Minibinder design against a Trueperella pyogenes glycosyltransferase

The target is a glycosyltransferase family 2 protein from Trueperella pyogenes, possibly a single domain of it.

Target sequence: MVDISIIVPVFQRKDIASQFFQSLRETLTPASNTQIIIIDDGSPLETSTFLRKETGRLKELGLTIELVSHDTNLGCGMSLNDGLHRVEGEAIVFADSDLILVPGWHNH

The starting minibinder, 81 residues long: GFLIIIPRRSDRFEIRMLANNPDKEGEMYPVFEATLERKGDKVKLISLRVFSEDGSEIPPSEEEYEEIAEVLKDMVRAILQ

Here is the predicted structure of the unmutated complex.
Amino acid sequence: MVDISIIVPVFQRKDIASQFFQSLRETLTPASNTQIIIIDDGSPLETSTFLRKETGRLKELGLTIELVSHDTNLGCGMSLNDGLHRVEGEAIVFADSDLILVPGWHNH
Amino acid sequence: GFLIIIPRRSDRFEIRMLANNPDKEGEMYPVFEATLERKGDKVKLISLRVFSEDGSEIPPSEEEYEEIAEVLKDMVRAILQ
């Protein structure tokens, strides 16, 4: 049972995505019932390699996370639609890539 | 950074937007709360409340209201397709 599905489009900015991934590690556990869908919208190799490594690391920790990669930048709308096709949660969260999650954010 | 929370429904959507508080590290604040309703092929904005980072409600201008309304309707339509 998935409570929340988070769609996160990412393009280029590895340093910003790194902060988001750190906030995921600090706020979510396997018991969070949260599905995370990262859309890499044609990022440069450095960023796409980082995203692949970090999603793998989070999977090893037991989080439900997947990475969808585009060969080229297709734009925000196509990224959101790709994420929407994959959501399983009772709520959908669209997250800006410079977001920093904090404890209790879902209680608002 | 910000996020937008949309509970999955078929007819009535209570949407919230939260943002990182730039002045209070480690905190987020609600930016808006909105209710949209689907009747048949149409999606309508029923209510919109906008807030500042200190929690006080700030009525949007007519232009801000319409801009937010169109974005939210587009998001709901994308979810419903």
């Amino acid at each position: 049972m998935v409570d929340i599905s988070i769609i996160v489009p990412v393009f280029q900015r590895k340093d910003i995505a790194s902060q988001f991934f750190q906030s995921l590690r600090e706020t979510l556990t396997p018991a969070s019932n949260t599905q995370i869908i990262i859309i890499d919208d044609g990022s440069p190799l450095e960023t796409s390699t980082f995203l692949r490594k970090e999603t793998g690391r989070l999977k090893e920790l037991g989080l439900t996370i997947e990475l969808v990669s585009h060969d080229t930048n297709l734009g925000c709308g196509m990224s959101l639609n790709d994420g929407l096709h994959r959501v399983e949660g009772e709520a959908i969260v669209f997250a800006d890539s410079d977001l920093i999650l904090v404890p209790g954010w879902h209680n608002h | 950074g910000f996020l937008i929370i949309i509970p999955r429904r078929s007819d009535r959507f209570e949407i919230r937007m939260l943002a990182n508080n730039p002045d209070k590290e480690g905190e987020m604040y609600p930016v808006f709360e909105a209710t949209l309703e689907r009747k048949g092929d149409k999606v309508k904005l029923i209510s919109l409340r906008v807030f500042s980072e200190d929690g006080s409600e700030i009525p949007p201008s007519e232009e801000e209201y319409e801009e937010i309304a169109e974005v939210l309707k587009d998001m709901v339509r994308a979810i419903l397709q």

The site centres on a hydrophobic target strand, A91 to A95, with adjoining loops and helices. The binder's first strand pairs with it, making backbone hydrogen bonds from binder F2, I4, I6 and R8 to target D96, F94, I92 and E90, respectively. The binder's helix lies against target I92 and F94, and its second and third strands reach target I100, V102 and H108.

All structures and binding outcomes here come from computation, and none has been measured. Each variant is made from the current lead, initially the starting design, and compared with it. Mutations always refer to the binder.

1. L3A/I5Q/E27H versus the current lead: predicted to be much weaker. In the lead, binder L3 rests against target V93, A95, L99 and W105, binder I5 meets target V93, and loop residue E27 only grazes target V102. The variant cannot be placed reliably. Removing hydrophobic surface from the pairing strand is a plausible cause, though the mutations cannot be separated.

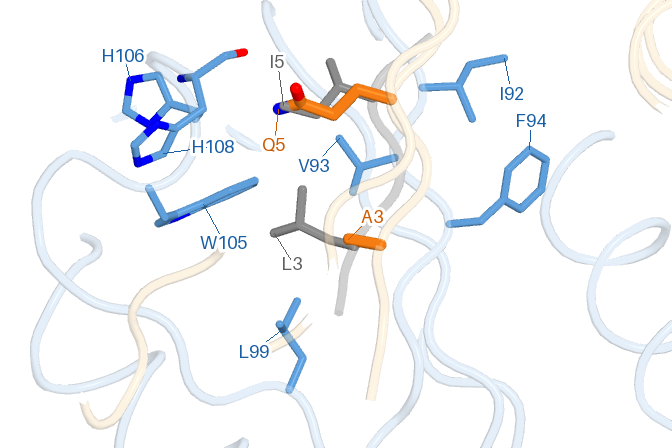
L3A and I5Q near target V93, L99 and W105, with old side chains in gray, new ones in orange and target residues in blue. Throughout, dashed lines are the polar contacts of just the one model drawn; the text follows the consensus of the predictions, so the two can differ.

2. The N20Q/E27F/M28K substitutions greatly reduce predicted affinity. Binder N20, on the second strand, had hydrogen bonded to the backbone of target I100, and M28, on the third, had leaned on target V102. No dependable complex emerges. A longer amide may miss that bond, and lysine brings charge to a nonpolar contact.

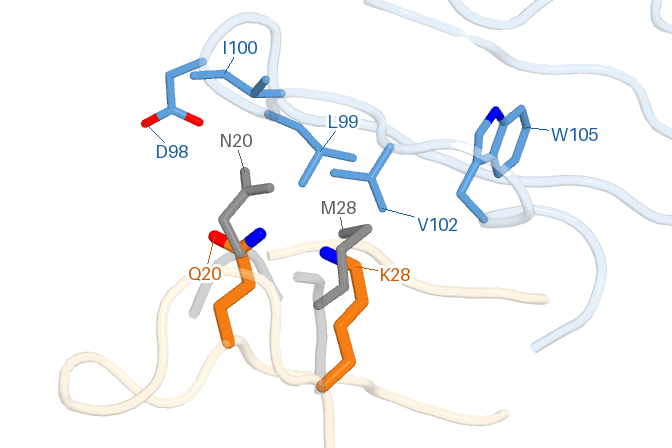
M28K and N20Q beside target L99, I100 and V102.

3. It would seem that M28D/A78M/I79A leaves predicted affinity far lower. The binding mode is uncertain. Aspartate replaces the methionine that met target V102, while the binder's helix loses the isoleucine covering target I92 and gains bulk beside target N81 and L84. Any of these could disturb the fit.

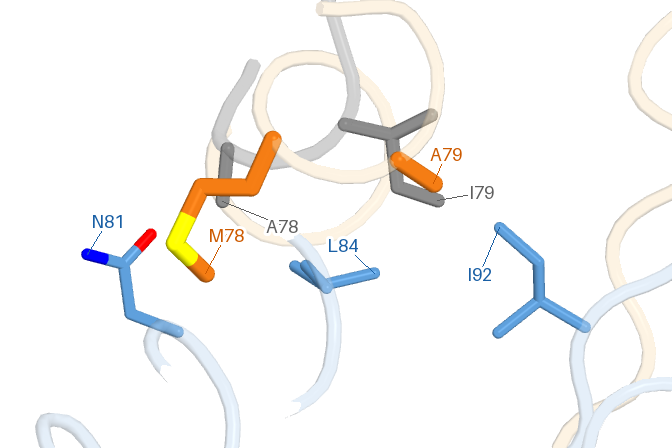
A78M and I79A with target N81, L84 and I92.

4. I4H/L18F/M75F/Q81E is predicted to be much weaker than the current lead. Binder I4 had paired with target F94, M75 had lain against that same residue, and L18 had touched target H108. Binder Q81 was marginal. A polar ring at position 4 may suit this hydrophobic area poorly, but without a trustworthy pose that remains an inference.

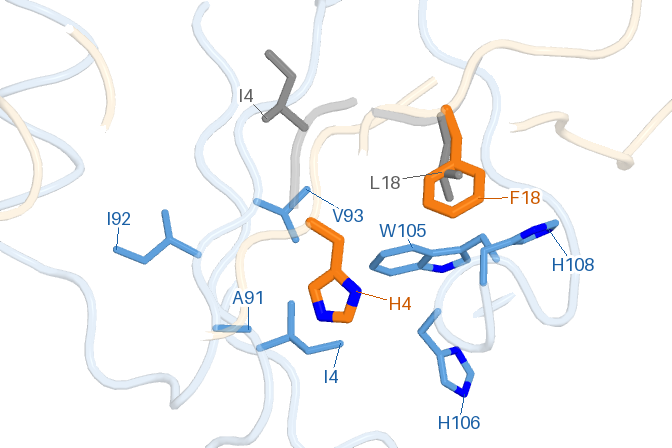
I4H and L18F, laid onto the earlier design's pose, near target I92, V93 and H108.

5. The F2L/P7K/R9K substitutions enhance predicted affinity, and this variant becomes the current lead. Binder L2 keeps the pairing with target D96 and adds a backbone hydrogen bond to it. Where proline scarcely touched the target, K7 hydrogen bonds to the backbone of target H108. Binder K9, like the arginine before it, makes no lasting contact. Binder I6, M28 and M75 gain packing on target I92, L99 and L80, respectively, while L3 and I5 release target V93 and L3 also leaves W105. Proline lacks a backbone NH and fits strands poorly, so replacing it may help, but no mutation is isolated.

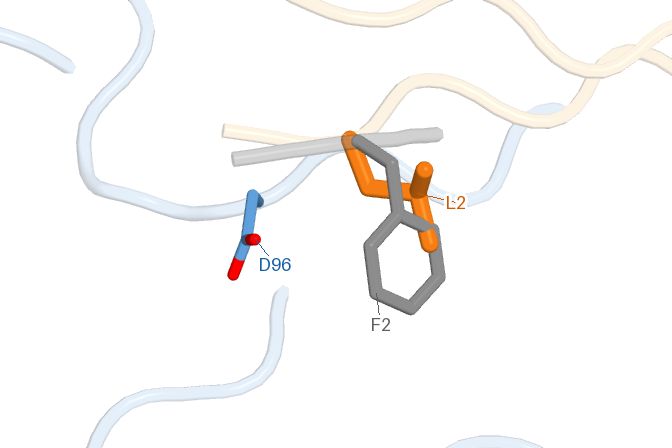
F2L beside target D96, with the old binder laid onto the new pose.

6. It would seem that L3G/I6T/A78M/Q81E leaves computed affinity far lower. In the current lead, binder L3 covers target A95 and L99, I6 covers target I92, A78 sits against target L84, and both A78 and Q81 hydrogen bond to target H85. The variant has no convincing placement. Threonine makes the strand more polar, glycine may loosen it, and methionine may crowd the helix contact.

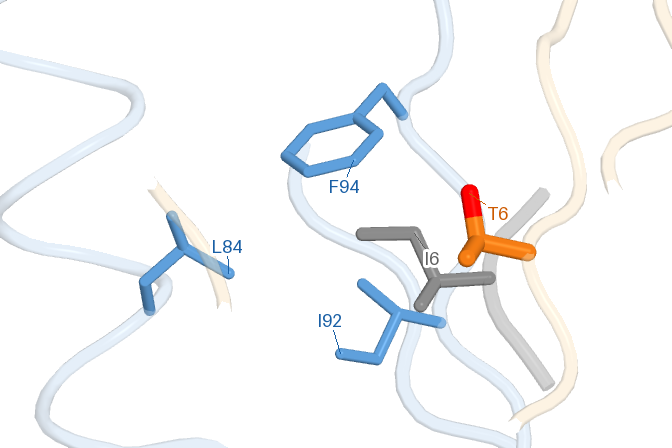
I6T among target L84, I92 and F94.

7. L3Y/I5G/K7M/E25Q versus the current lead: roughly equivalent in the prediction, so it is not carried forward. Binder Y3 loses leucine's packing on target A95 and L99, and G5 loses isoleucine's on target H108. Binder M7 trades the hydrogen bond to target H108 for packing on A91, and Q25 drops a faint contact with target I100. Binder A78 gains contact with target H85. The contacts do not explain why so many losses cost so little, but L3 and I5 are evidently replaceable in this combination.

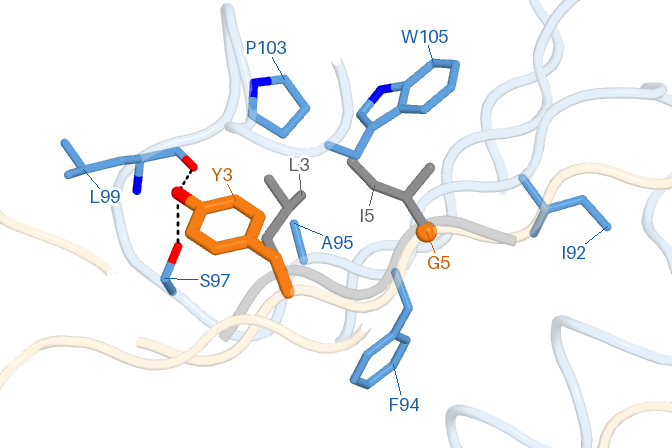
L3Y and I5G near target I92, F94, A95 and L99.

8. The L2M/K7R/L18F/A19V substitutions enhance modelled affinity, making this the current lead. Binder M2 keeps the bonds to target D96 and also reaches target F94, a good partner for a long, flexible nonpolar chain. Binder R7 bonds to the backbone of target H106 instead of H108. Binder L18 had no persistent contact in the previous lead, whereas F18 lies against the ring of target H108. Binder V19 stays off the interface, while E25 and M28 gain packing on target I100 and H108, respectively. Added coverage at both ends of the site may explain the gain.

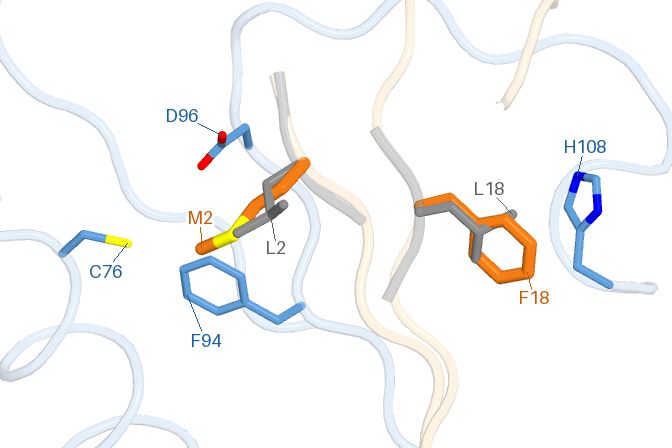
L2M and L18F with target F94, D96 and H108.

9. It would seem that I4V/I6A/N20L/M28F leaves predicted affinity far lower. Binder V4 and A6 preserve the backbone pairing but lose side-chain contact with target F94 and I92. Binder L20 meets target L99 as asparagine did, and F28 shifts from target H108 to L99. Binder R8 also loses its bond to target G89 and its packing on E90. This suggests that pairing alone is insufficient without side chains covering the target strand.

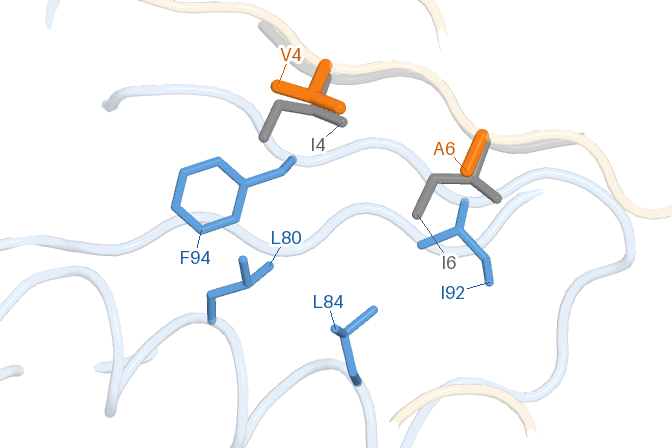
I4V and I6A facing target L80, L84, I92 and F94.

10. S10N/E14D/K42E is predicted to be about equivalent to the current lead, which is retained. These positions, in a loop and the second and fourth strands, make no sustained target contact before or after, so even a charge reversal has little to act on. Binder Q81 gains contact with target H85, and R8 loses its bond to target G89, which suggests that bond is dispensable.

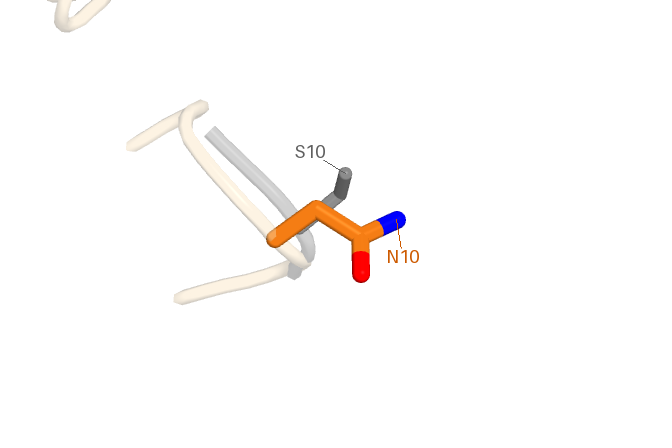
S10N, with no target residue near enough to be drawn.

11. The M2A/R8Q/A78G substitutions sharply reduce expected affinity. Binder A2 retains the bonds to target D96 but cannot reach F94. Binder Q8 still pairs with target E90, yet loses arginine's packing there and the bond to G89. Binder G78 only brushes target L84 and H85, and M75 leaves target L84. Each mutation shortens a side chain, and the combined loss of contact probably matters.

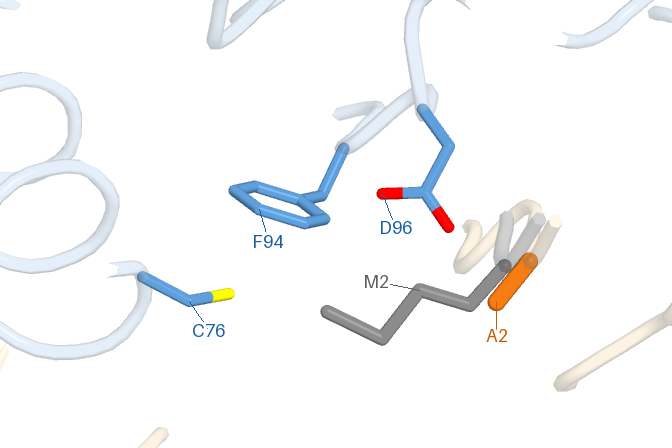
M2A near target C76, F94 and D96.

12. It would seem that I4V/R8M/N20G/G26R leaves modelled affinity much lower. Binder V4 again loses packing on target F94, and G20 gives up target L99. Binder M8 lies along target E90 and I92 but lacks arginine's bond to G89, and its positive charge near that glutamate. In a binder loop, R26 reaches target V102, which glycine hardly touched. The new contacts apparently do not offset the losses, which include binder M28 on target H108 and M75 on target L84.

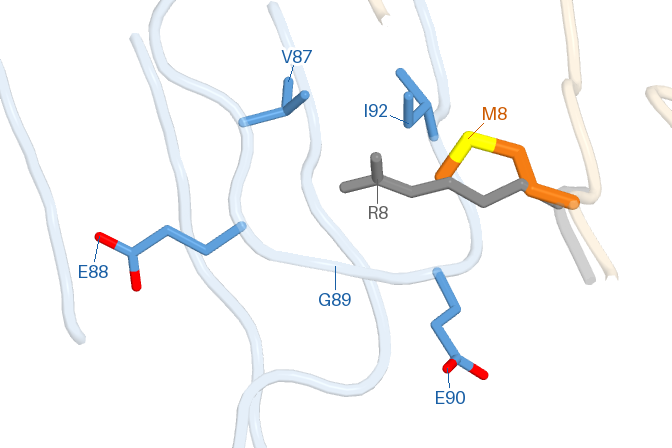
R8M beside target G89, E90 and I92.

13. I4W/E25Y/M75L/I79F versus the current lead: much weaker in the prediction. Binder W4 still contacts target F94, and Y25 still contacts target I100. However, L75 moves from target L80 and L84 to F94, and F79 keeps target L84 and I92 but loses V87. Binder M2 loses target F94, and I6 shifts onto it from I92. Larger rings appear to rearrange this hydrophobic cluster without improving its fit.

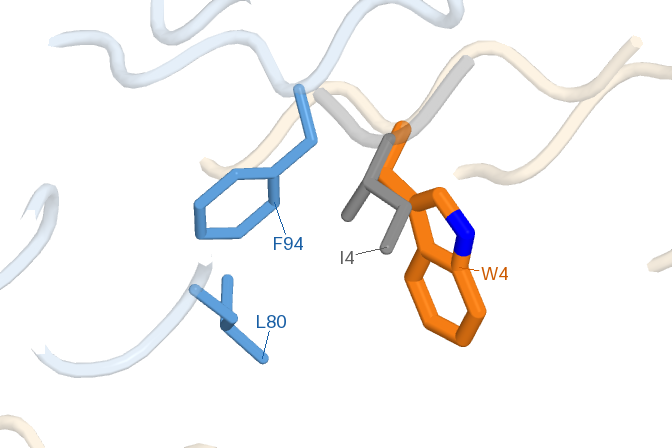
I4W with target L80 and F94.

14. The L3F/I4V/M75F substitutions greatly reduce predicted affinity. These positions had covered target A95 and L99, F94, and L80 and L84, respectively, and the variant yields no reliable pose. All three remain hydrophobic, so shape is the likely problem. Since position 3 accepted tyrosine in variant 7, suspicion falls more on positions 4 and 75.

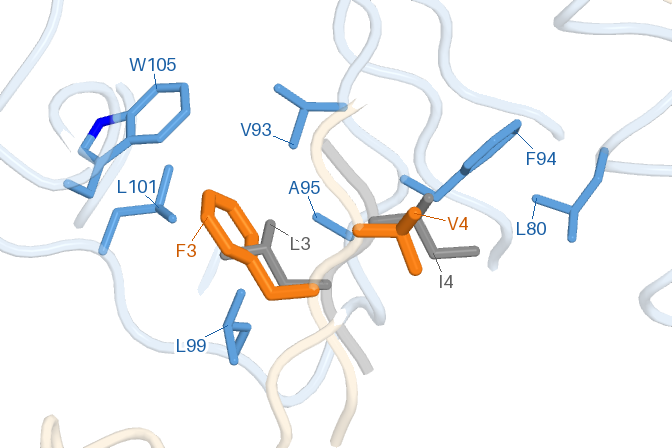
L3F and I4V near target L80, F94, A95 and L99.

15. It would seem that I4A/I6V/F18L/I79Y leaves computed affinity far lower. Binder A4 and L18 still touch target F94 and H108, though with smaller side chains, and V6 loses packing on target I92. Binder Y79 keeps target I92 and hydrogen bonds to the backbone of G89 and E90, but abandons L84 and V87. Binder R8 loses its side-chain contacts with that same target loop. The new polar bonds seem a poor exchange for nonpolar packing.

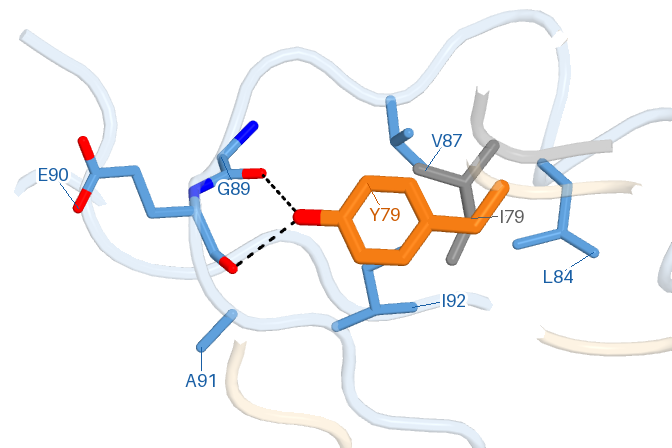
I79Y among target L84, V87, G89, E90 and I92.

16. I4W/I5W/G26I/M75F is predicted to be much weaker than the current lead. Binder W4 keeps target F94, while W5 moves from target H108 to target I4, V93 and H106. Binder I26 makes no stable contact, and F75 holds target L80 but loses L84. Binder M2 loses target F94, and R7 and R8 lose their bonds to target H106 and G89. The added bulk may displace neighbouring side chains.

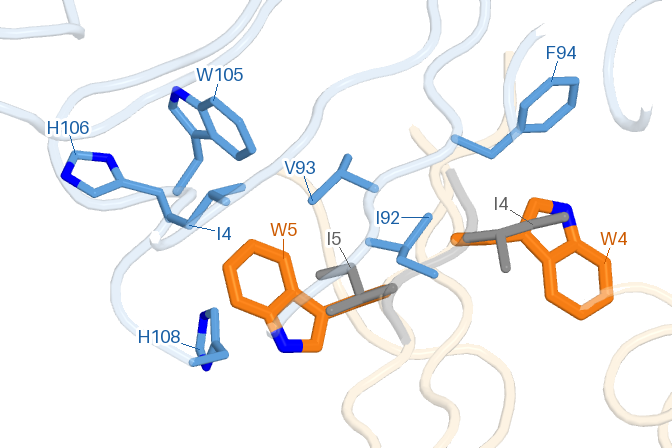
I5W and I4W near target I4, V93, F94 and H106.

17. The M2Y/L3S/I4V/M75H substitutions strongly reduce predicted affinity. Binder Y2 contacts target C76 and F94 but loses the extra bond to D96. Binder S3 gives up packing on target A95 and L99, and V4 gives up packing on target F94. Binder H75 keeps target L80 and L84 and adds a hydrogen bond to target N81. That gain apparently cannot compensate for thinner coverage of the target strand and the loss of binder R7's bond to target H106.

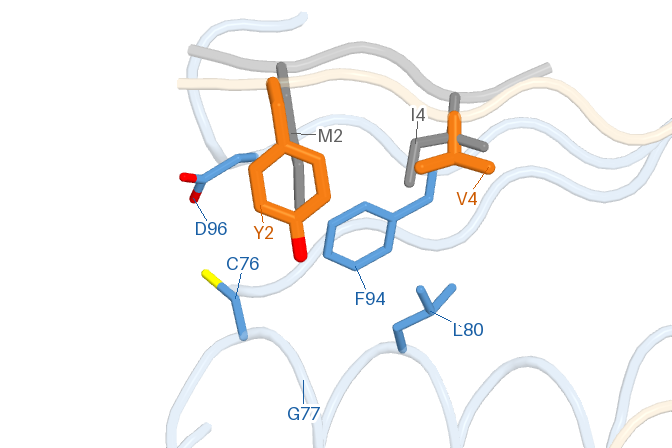
M2Y and I4V beside target C76, L80, F94 and D96.

The best design overall is variant 8, which differs from the start by F2M/P7R/R9K/L18F/A19V. It is predicted to bind far better than the starting design, and its interface is modelled with confidence.

Final sequence: GMLIIIRRKSDRFEIRMFVNNPDKEGEMYPVFEATLERKGDKVKLISLRVFSEDGSEIPPSEEEYEEIAEVLKDMVRAILQ

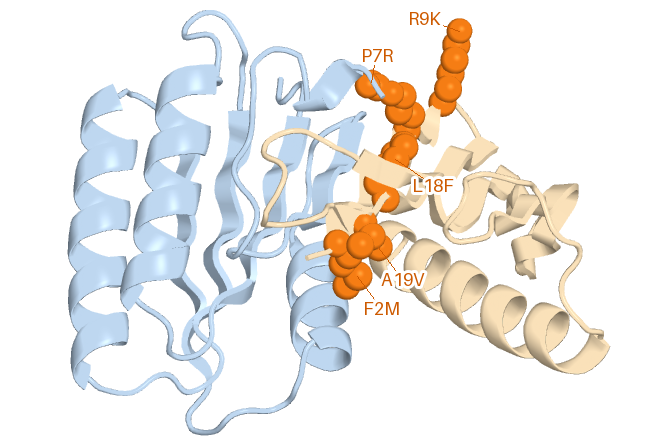
The final complex, with the target in pale blue, the binder in pale orange and side chains that differ from the start as orange spheres.

The predictions favor a binder that pairs with the target from E90 to D96 through positions 2, 4, 6 and 8, and covers target L80, L84, V87, I92 and F94 with well-fitted aliphatic side chains. That means methionine at binder positions 2 and 75, isoleucine at 4, 6 and 79, and a small alanine at 78. Every variant that alters binder I4, I6, M75, A78 or I79 is predicted to be far weaker, although none alters just one residue.

Around this core, the predictions favor arginine at binder position 8 beside target E90, lysine or arginine at 7 to reach the backbone near target H106 and H108, and phenylalanine at 18 against target H108. Binder N20 and M28 are best retained, since all variants replacing them fare much worse. Binder positions 3 and 5 show some latitude, and the changes tried at 10, 14 and 42 make little difference. The modelled outcomes argue against shortening the core side chains, enlarging them to aromatic rings, or trading their packing for extra hydrogen bonds.